A phenylalanine on a helix marks this site on the target, an IDEAL domain-containing protein from Jeotgalibacillus. The structures and effects described here come from a structural model and, though likely, have not been verified by experiment.

Target: MLLMIKMMKPFYTLQEGNDLKLVFAYQYFSVVKGTEVYQFIPVESNEIRINLKTKQIENLTDIFVFQRGTRIFRIPLFQLLQISDLIDHLKSITTFYIQEAKTLAEAESFNEEIFHLEIQNLQRLIDKALSDGDREMFMLLTDKLKAEEAAH

Starting nanobody: QVQLVESGGGLVQAGDSLRVSCAGSGFFFEADFAGWFRQAPGKEREFVASINLKGLAVYADSVRGRFTISRDNAESMMYLQMNSLKPEDTAVYYCAAQTLDDDDDEYYFEFNYWGQGTQVTVSS

Structure prediction before any mutation:
Amino acid sequence: MLLMIKMMKPFYTLQEGNDLKLVFAYQYFSVVKGTEVYQFIPVESNEIRINLKTKQIENLTDIFVFQRGTRIFRIPLFQLLQISDLIDHLKSITTFYIQEAKTLAEAESFNEEIFHLEIQNLQRLIDKALSDGDREMFMLLTDKLKAEEAAH
Amino acid sequence: QVQLVESGGGLVQAGDSLRVSCAGSGFFFEADFAGWFRQAPGKEREFVASINLKGLAVYADSVRGRFTISRDNAESMMYLQMNSLKPEDTAVYYCAAQTLDDDDDEYYFEFNYWGQGTQVTVSS
């Protein structure tokens, strides 16, 4: 590995559905070659575009430019991926967005399970009230069951 | 002087598989990057896949999951296994290689060595 990421913090991110755009600025993107630090300069590309569903990088041939004094190198993103630890940093950044989507889906599934359990319990209590001959409790519980089902 | 020679192109049906090869001479076994590009008629040459000296591969989105690049440094060979071929894959396929020079004050990451290409035609 010829390069190490020293710092990589998006200046801002933009997400539209499954499309994630990481936009970089000078201060927060740098690499180390040997003992020398090179700073990103946004003279060509300044973004990495990722599809969060496929986990694929969409702009592999975009050129990134790094500079240290009079030394400049231009590298396409796919080569930067191959000679640096960039993929590890990208995985770390994107894990947050992927986990957030998964957590929301899990919360929705859990809420549906709770609803079904509540309905089952109300049905059990209704059957008990009917067996006990408790007309007042039966009417209360059937009214509550109807309200819960309507509110869902 | 490095020379790259592709082979294995041909005419196949959609859904078929095909393996193209790139034979290198000279210092190809030391190339920091090797890769495949393709050019369809009337289009610009486009990136297909690349593999570094340590075997880390990167693929264009249009071929990921269908194509596999591999490299045999001892034999100075590179391969592209193309599965589930589509008419859109019809192109001249070029192998390419690059070495890095760490001592330059300015350098550009560009493929330095190119083959003459092999035709892949996928009929519907």

The phenylalanine is the target's Phe78. The nanobody's CDR1, CDR2 and framework meet its helix, while CDR3 also runs along the target strand from Arg71 to Ile75. Numbering is sequential along each chain, not by an antibody scheme. All substitutions are in the binder, and each variant is made from, and compared with, the best design so far.

Glu106 in CDR3 only grazes the target's Thr70 and Ile72. What does reversing its charge with Glu106Arg do?

Prediction: Predicted affinity rises, and the substitution is kept. The arginine merely brushes Ile72, so direct contacts do not explain the gain.

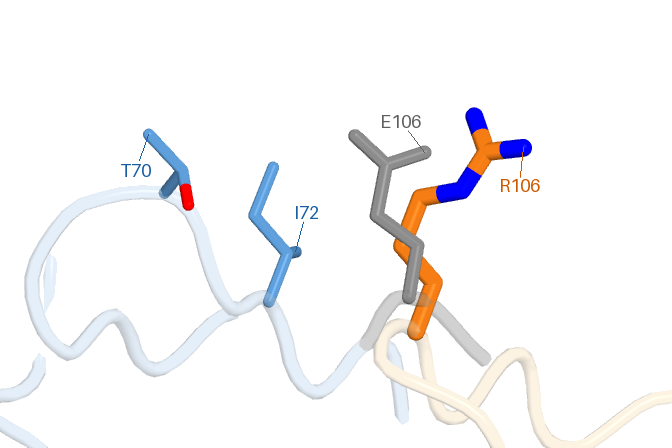
Glu106Arg near the target's Thr70 and Ile72, with the old side chain gray, the new one orange and target residues blue. In every panel, a dashed line is a polar contact in that particular model; the description keeps to bonds found in a majority of the models.

Tyr107 in CDR3 packs against the target's Met1, Lys33 and Phe73, hydrogen-bonds to Lys33, and pairs backbone to backbone with Ile72 and Arg74. What happens when Tyr107Phe removes its hydroxyl?

Prediction: The substitution is predicted to weaken binding, so tyrosine stays. Phenylalanine still lies against Lys33 and Phe73 but loses Met1, the hydrogen bond and the backbone pairing. The loop probably sits less securely along the strand.

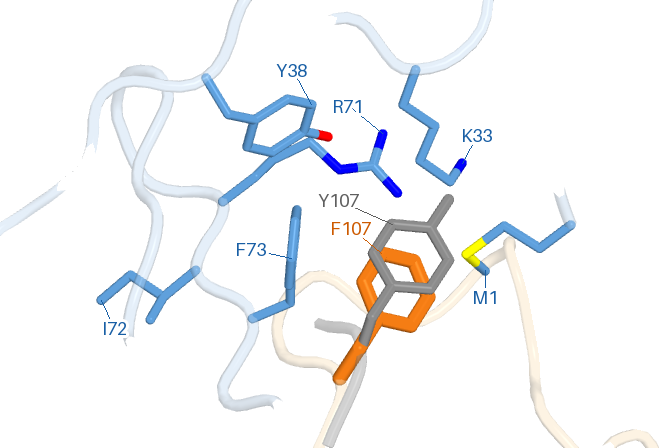
Tyr107Phe with the target's Met1, Lys33, Ile72 and Phe73.

Leu56 in CDR2 rests against the target's Gln82 and hydrogen-bonds to it through the backbone. How does its isomer fare in Leu56Ile?

Prediction: Modelled affinity rises, and isoleucine is carried forward. It makes the same contacts, while CDR3 loses some packing with the target's Lys33 and Phe73. The contacts leave this improvement unexplained.

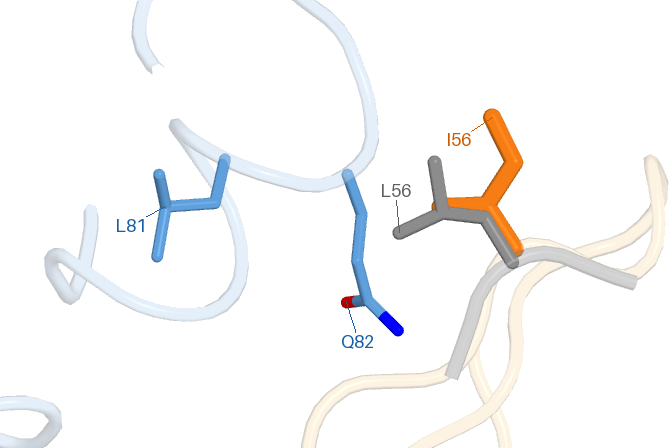
Leu56Ile beside the target's Leu81 and Gln82.

Val58 in CDR2 touches the target's Leu60, Phe78 and Gln82. In CDR3, Arg106 skims the target's Ile72 and Phe111 leans on Phe78. What follows from Val58Thr, Arg106His and Phe111Ile together?

Prediction: Predicted affinity falls sharply, and the variant is dropped. The model cannot place it on the target with confidence. A polar threonine and a smaller isoleucine may both cover Phe78 poorly, but no substitution can be singled out.

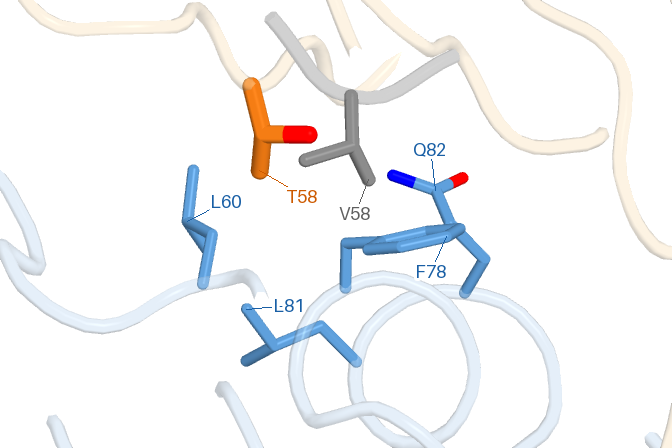
Val58Thr with the target's Leu60, Phe78, Leu81 and Gln82.

In CDR3, Arg106 lies near the target's Ile72, and Tyr108 packs against its Arg74. Between them, Tyr107 pairs with the strand, touches the target's Met1 and Phe73, and now hydrogen-bonds to Arg71. What do Arg106Tyr, Tyr107Ile and Tyr108Asp do?

Prediction: Together they are predicted to strengthen binding, and all are kept. Tyr106 lies across Ile72 and Arg74, Ile107 retains the backbone pairing and Phe73 contact, and Asp108 forms a salt bridge with Arg74. The binder's Asp102 also reaches the target's Met1 and Lys33, though a hydrogen bond from Gln98 to the target's Gln79 goes. Added packing, complementary charge and isoleucine's liking for strands could each contribute.

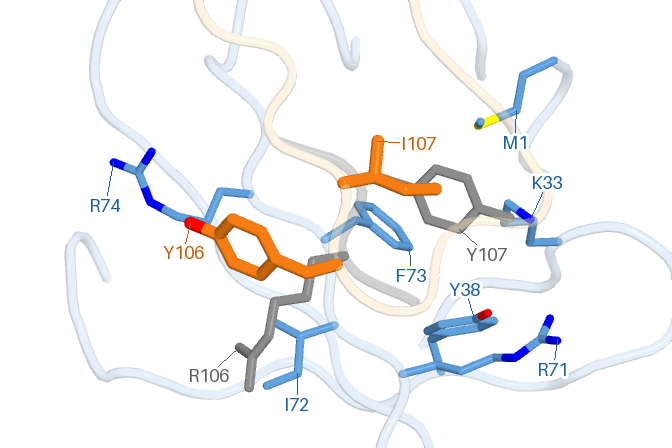
Arg106Tyr and Tyr107Ile along the target's Arg71, Ile72, Phe73 and Arg74.

Phe111 in CDR3 sets its ring against the target's Phe78. What is the effect of Phe111Glu alone?

Prediction: Computed affinity falls steeply, with no reliable bound arrangement, so Phe111 stays. Glutamate removes the aromatic contact and would put a charge against a hydrophobic ring, which probably costs water contacts that nothing replaces.

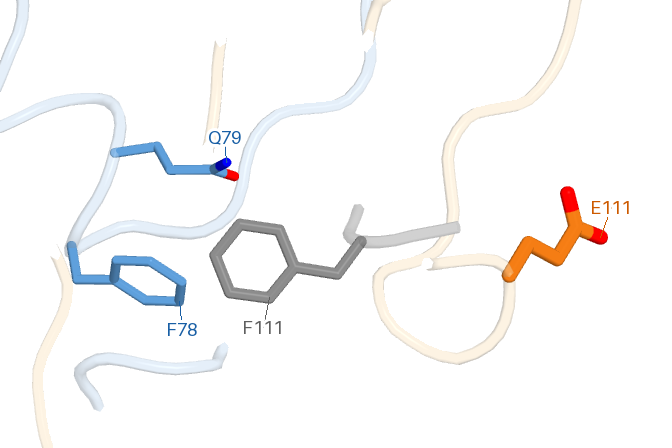
Phe111Glu, laid onto the earlier design's pose, near the target's Phe78 and Gln79.

Ser50 in CDR2 touches the target's Phe78 and hydrogen-bonds to its Gln82. Asp108 pairs with the target's Arg74, and Phe111 also meets Phe78. How do Ser50Asp, Asp108Glu and Phe111Leu fare?

Prediction: The combination is predicted to weaken binding greatly and is discarded. The model settles on no convincing complex. Glutamate preserves the charge at 108, so the new charge and lost ring beside Phe78 are likelier causes, though neither is isolated.

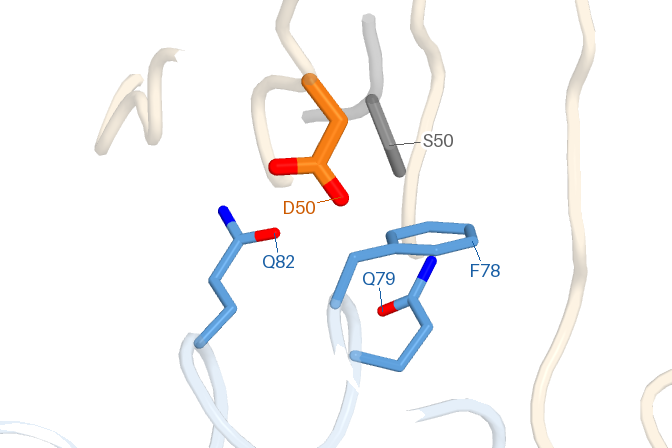
Ser50Asp with the target's Phe78, Gln79 and Gln82.

Phe109 in CDR3 nestles among the target's Met1, Phe73, Arg74, Ile75, Gln79 and Ile83, with backbone hydrogen bonds to Arg74 and Gln79. What does adding a hydroxyl with Phe109Tyr do?

Prediction: Predicted affinity is essentially unchanged, and phenylalanine stays. Tyrosine keeps the backbone bonds and most of the packing, losing that with Met1 and Gln79. The shared ring seems to do the work.

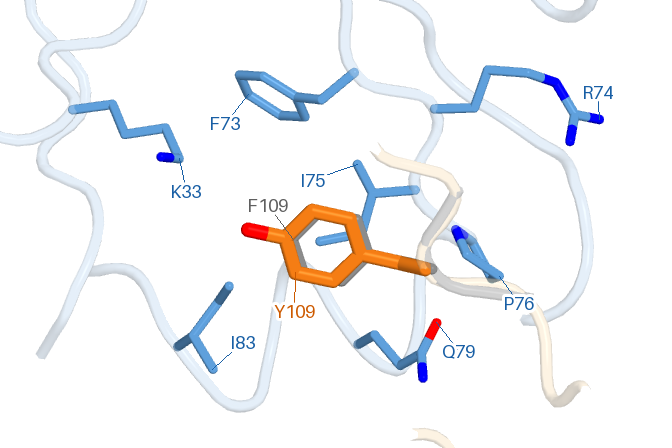
Phe109Tyr among the target's Phe73, Arg74, Ile75, Gln79 and Ile83.

Tyr59 in CDR2 hardly reaches the target's Leu60. In CDR3, Asp105 forms a salt bridge with the target's Arg71 and pairs with the Ile72 backbone, while Tyr106 covers Ile72 and Arg74. What comes of Tyr59Gln, Asp105Asn and Tyr106Met?

Prediction: There is a large fall in predicted affinity, and none is kept. Gln59 remains peripheral. Neutral Asn105 holds the backbone bond without the salt bridge, and Met106 touches only Arg74. The lost charge pair and reduced packing may share the blame.

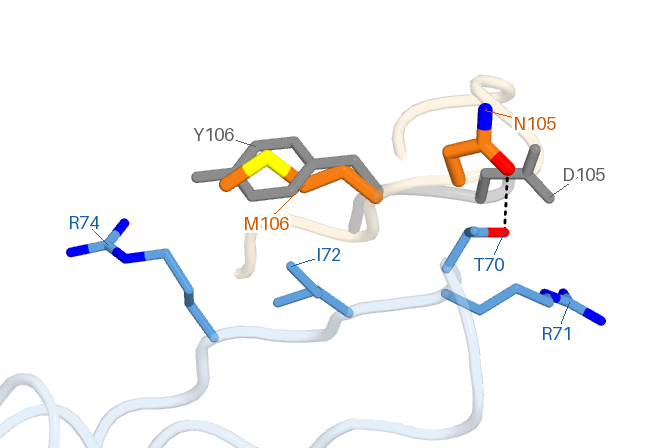
Asp105Asn and Tyr106Met beside the target's Arg71, Ile72 and Arg74.

Phe33 in CDR1 lies against the target's Gln79, Gln82 and Ile83. Lys54 in CDR2 grazes the target's Leu2, and Asp105 pairs with its Arg71. What about Phe33Asn, Lys54Arg and Asp105Gly?

Prediction: These are predicted to weaken binding substantially and are set aside. Asn33 hydrogen-bonds to Gln82 but no longer packs against it or Ile83. Arg54 just brushes the target's Met1, and Gly105 loses the salt bridge. The changes at 33 and 105 are both plausible causes.

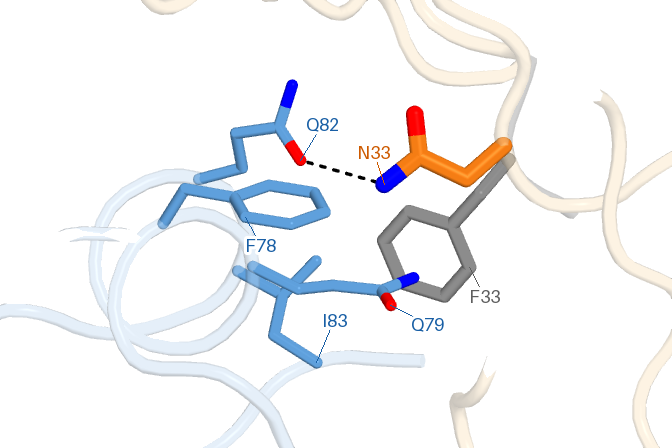
Phe33Asn with the target's Gln79, Gln82 and Ile83.

Ser50 sits against the target's Phe78 and Gln82. In CDR3, Asp102 contacts the target's Met1 and Lys33, and Asp103 skims its Arg71. What happens with Ser50Met, Asp102Tyr and Asp103Glu?

Prediction: Modelled affinity falls a long way, and the variant, which has no dependable docked position, is dropped. Methionine may crowd Phe78 and cannot replace serine's hydroxyl, but the loop substitutions could also be responsible.

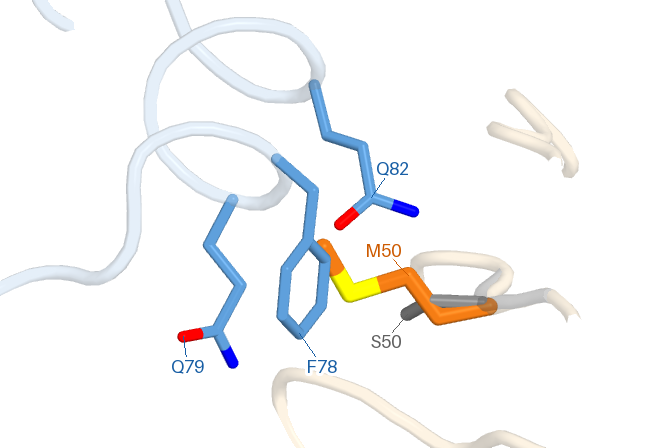
Ser50Met, laid onto the earlier design's pose, near the target's Phe78 and Gln82.

Tyr106 spans the target's Ile72 and positively charged Arg74. How does Tyr106Asp compare?

Prediction: It is predicted to weaken binding markedly, so tyrosine stays. Aspartate hydrogen-bonds to the Ile72 backbone but forms no salt bridge with Arg74. Its neighbors slip too: Asp105 loses its backbone pairing and Ile107 leaves the target's Phe73. The ring's broad surface probably helps seat this stretch of loop.

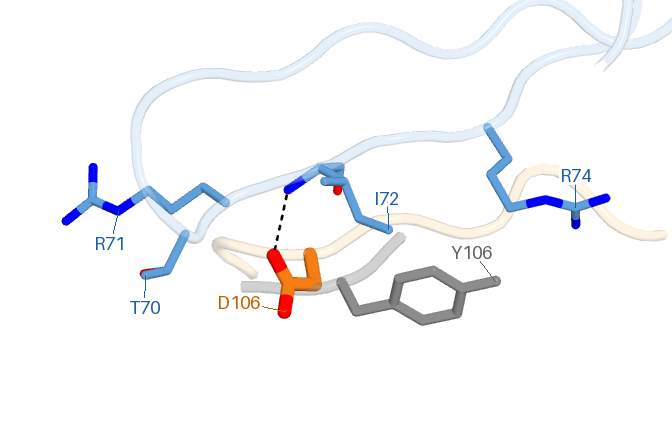
Tyr106Asp beside the target's Ile72 and Arg74.

Asp103 in CDR3 makes only glancing contact with the target's Arg71. What does neutralizing it with Asp103Asn do?

Prediction: Predicted affinity holds about level, and aspartate is retained. Asparagine makes no lasting contact with the target, suggesting that this charge contributes little.

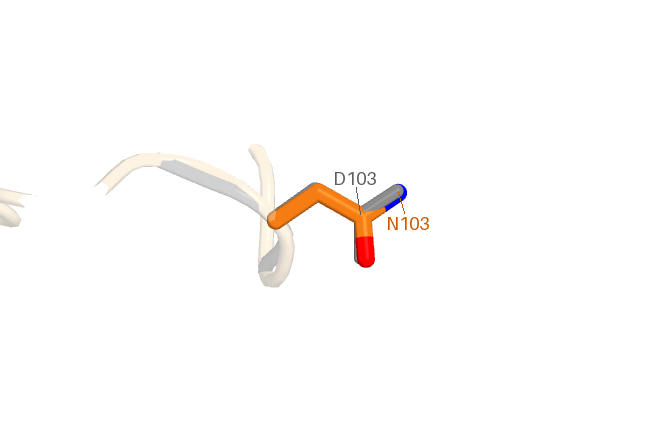
Asp103Asn, with no target residue close enough to be drawn.

Lys54 lies at the fringe, near the target's Leu2. Ile107 pairs with the strand and touches the target's Phe73, and Asp108 bridges to its Arg74. What results from Lys54Leu, Ile107Tyr and Asp108Ser?

Prediction: Expected affinity falls heavily, and the variant is discarded. Leu54 has no stable contact, and Ser108 scarcely reaches Arg74. Tyr107 keeps the pairing and hydrogen-bonds to the target's Lys33, while the binder's Asp102 loses its hold there. The missing salt bridge is a likely cause, though it is not tested alone.

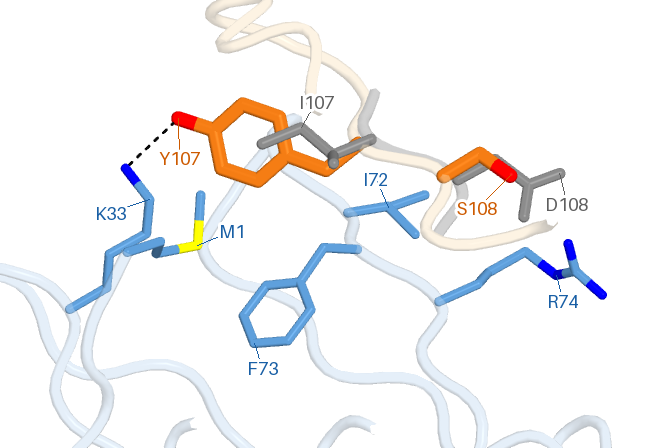
Ile107Tyr and Asp108Ser with the target's Lys33, Phe73 and Arg74.

Phe109 fills the space between the target's strand and helix, from Phe73 to Ile83. What does Phe109Arg do there?

Prediction: Arginine is predicted to weaken binding severely and is not kept. It only skims the target's Arg74, losing the packing and backbone bonds, and Ile107 comes unpaired from the target's Ile72. A positive charge probably suits neither the hydrophobic surface nor the neighboring arginine.

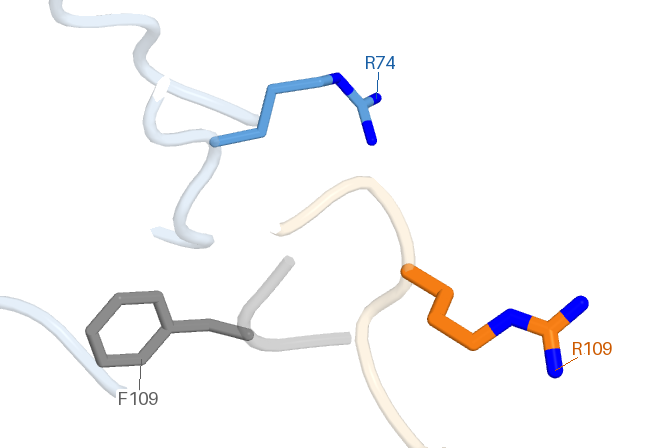
Phe109Arg near the target's Arg74, with the old binder laid onto the new pose.

Phe33 covers the target's Gln79, Gln82 and Ile83. How does a flexible hydrophobic side chain fare in Phe33Met?

Prediction: Computed affinity falls sharply, so Phe33 stays. Methionine touches both glutamines but misses Ile83, and the binder's Asn52 and Phe109 lose some packing against the helix. Asparagine also missed Ile83, which suggests that the ring's breadth matters.

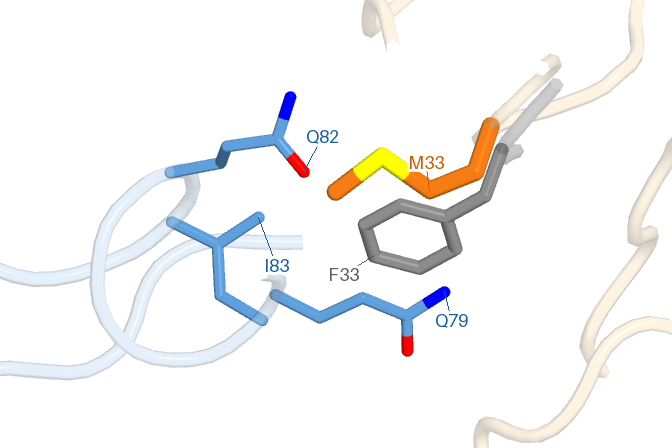
Phe33Met against the target's Gln79, Gln82 and Ile83.

The best design overall differs from the start by Leu56Ile, Glu106Tyr, Tyr107Ile and Tyr108Asp. It is predicted to bind far more strongly, and its interface is modelled with confidence.

Final nanobody: QVQLVESGGGLVQAGDSLRVSCAGSGFFFEADFAGWFRQAPGKEREFVASINLKGIAVYADSVRGRFTISRDNAESMMYLQMNSLKPEDTAVYYCAAQTLDDDDDYIDFEFNYWGQGTQVTVSS

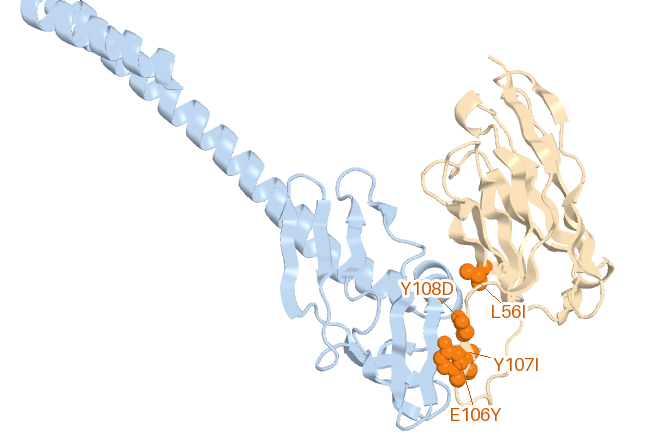
The final complex, with the target pale blue, the binder pale orange and side chains that differ from the start as orange spheres.

On the target's helix, the predictions favor aromatic cover: binder Phe111 against Phe78, Phe33 reaching Ile83, and phenylalanine or tyrosine at 109 between helix and strand. They favor isoleucine over leucine at 56, beside the target's Gln82. Small Ser50 and hydrophobic Val58 also look worth keeping, though they change only in combinations.

Along the target's strand, the predictions favor intact backbone pairing through binder positions 105, 107 and 109, with tyrosine at 106 over the target's Ile72 and Arg74. Isoleucine at 107 and aspartates at 105 and 108, facing the target's Arg71 and Arg74, have support only from combined substitutions. Position 103 tolerates losing its charge. The predictions argue against phenylalanine at 107, and most strongly against trading the ring at 33, 106, 109 or 111 for a charged or flexible side chain.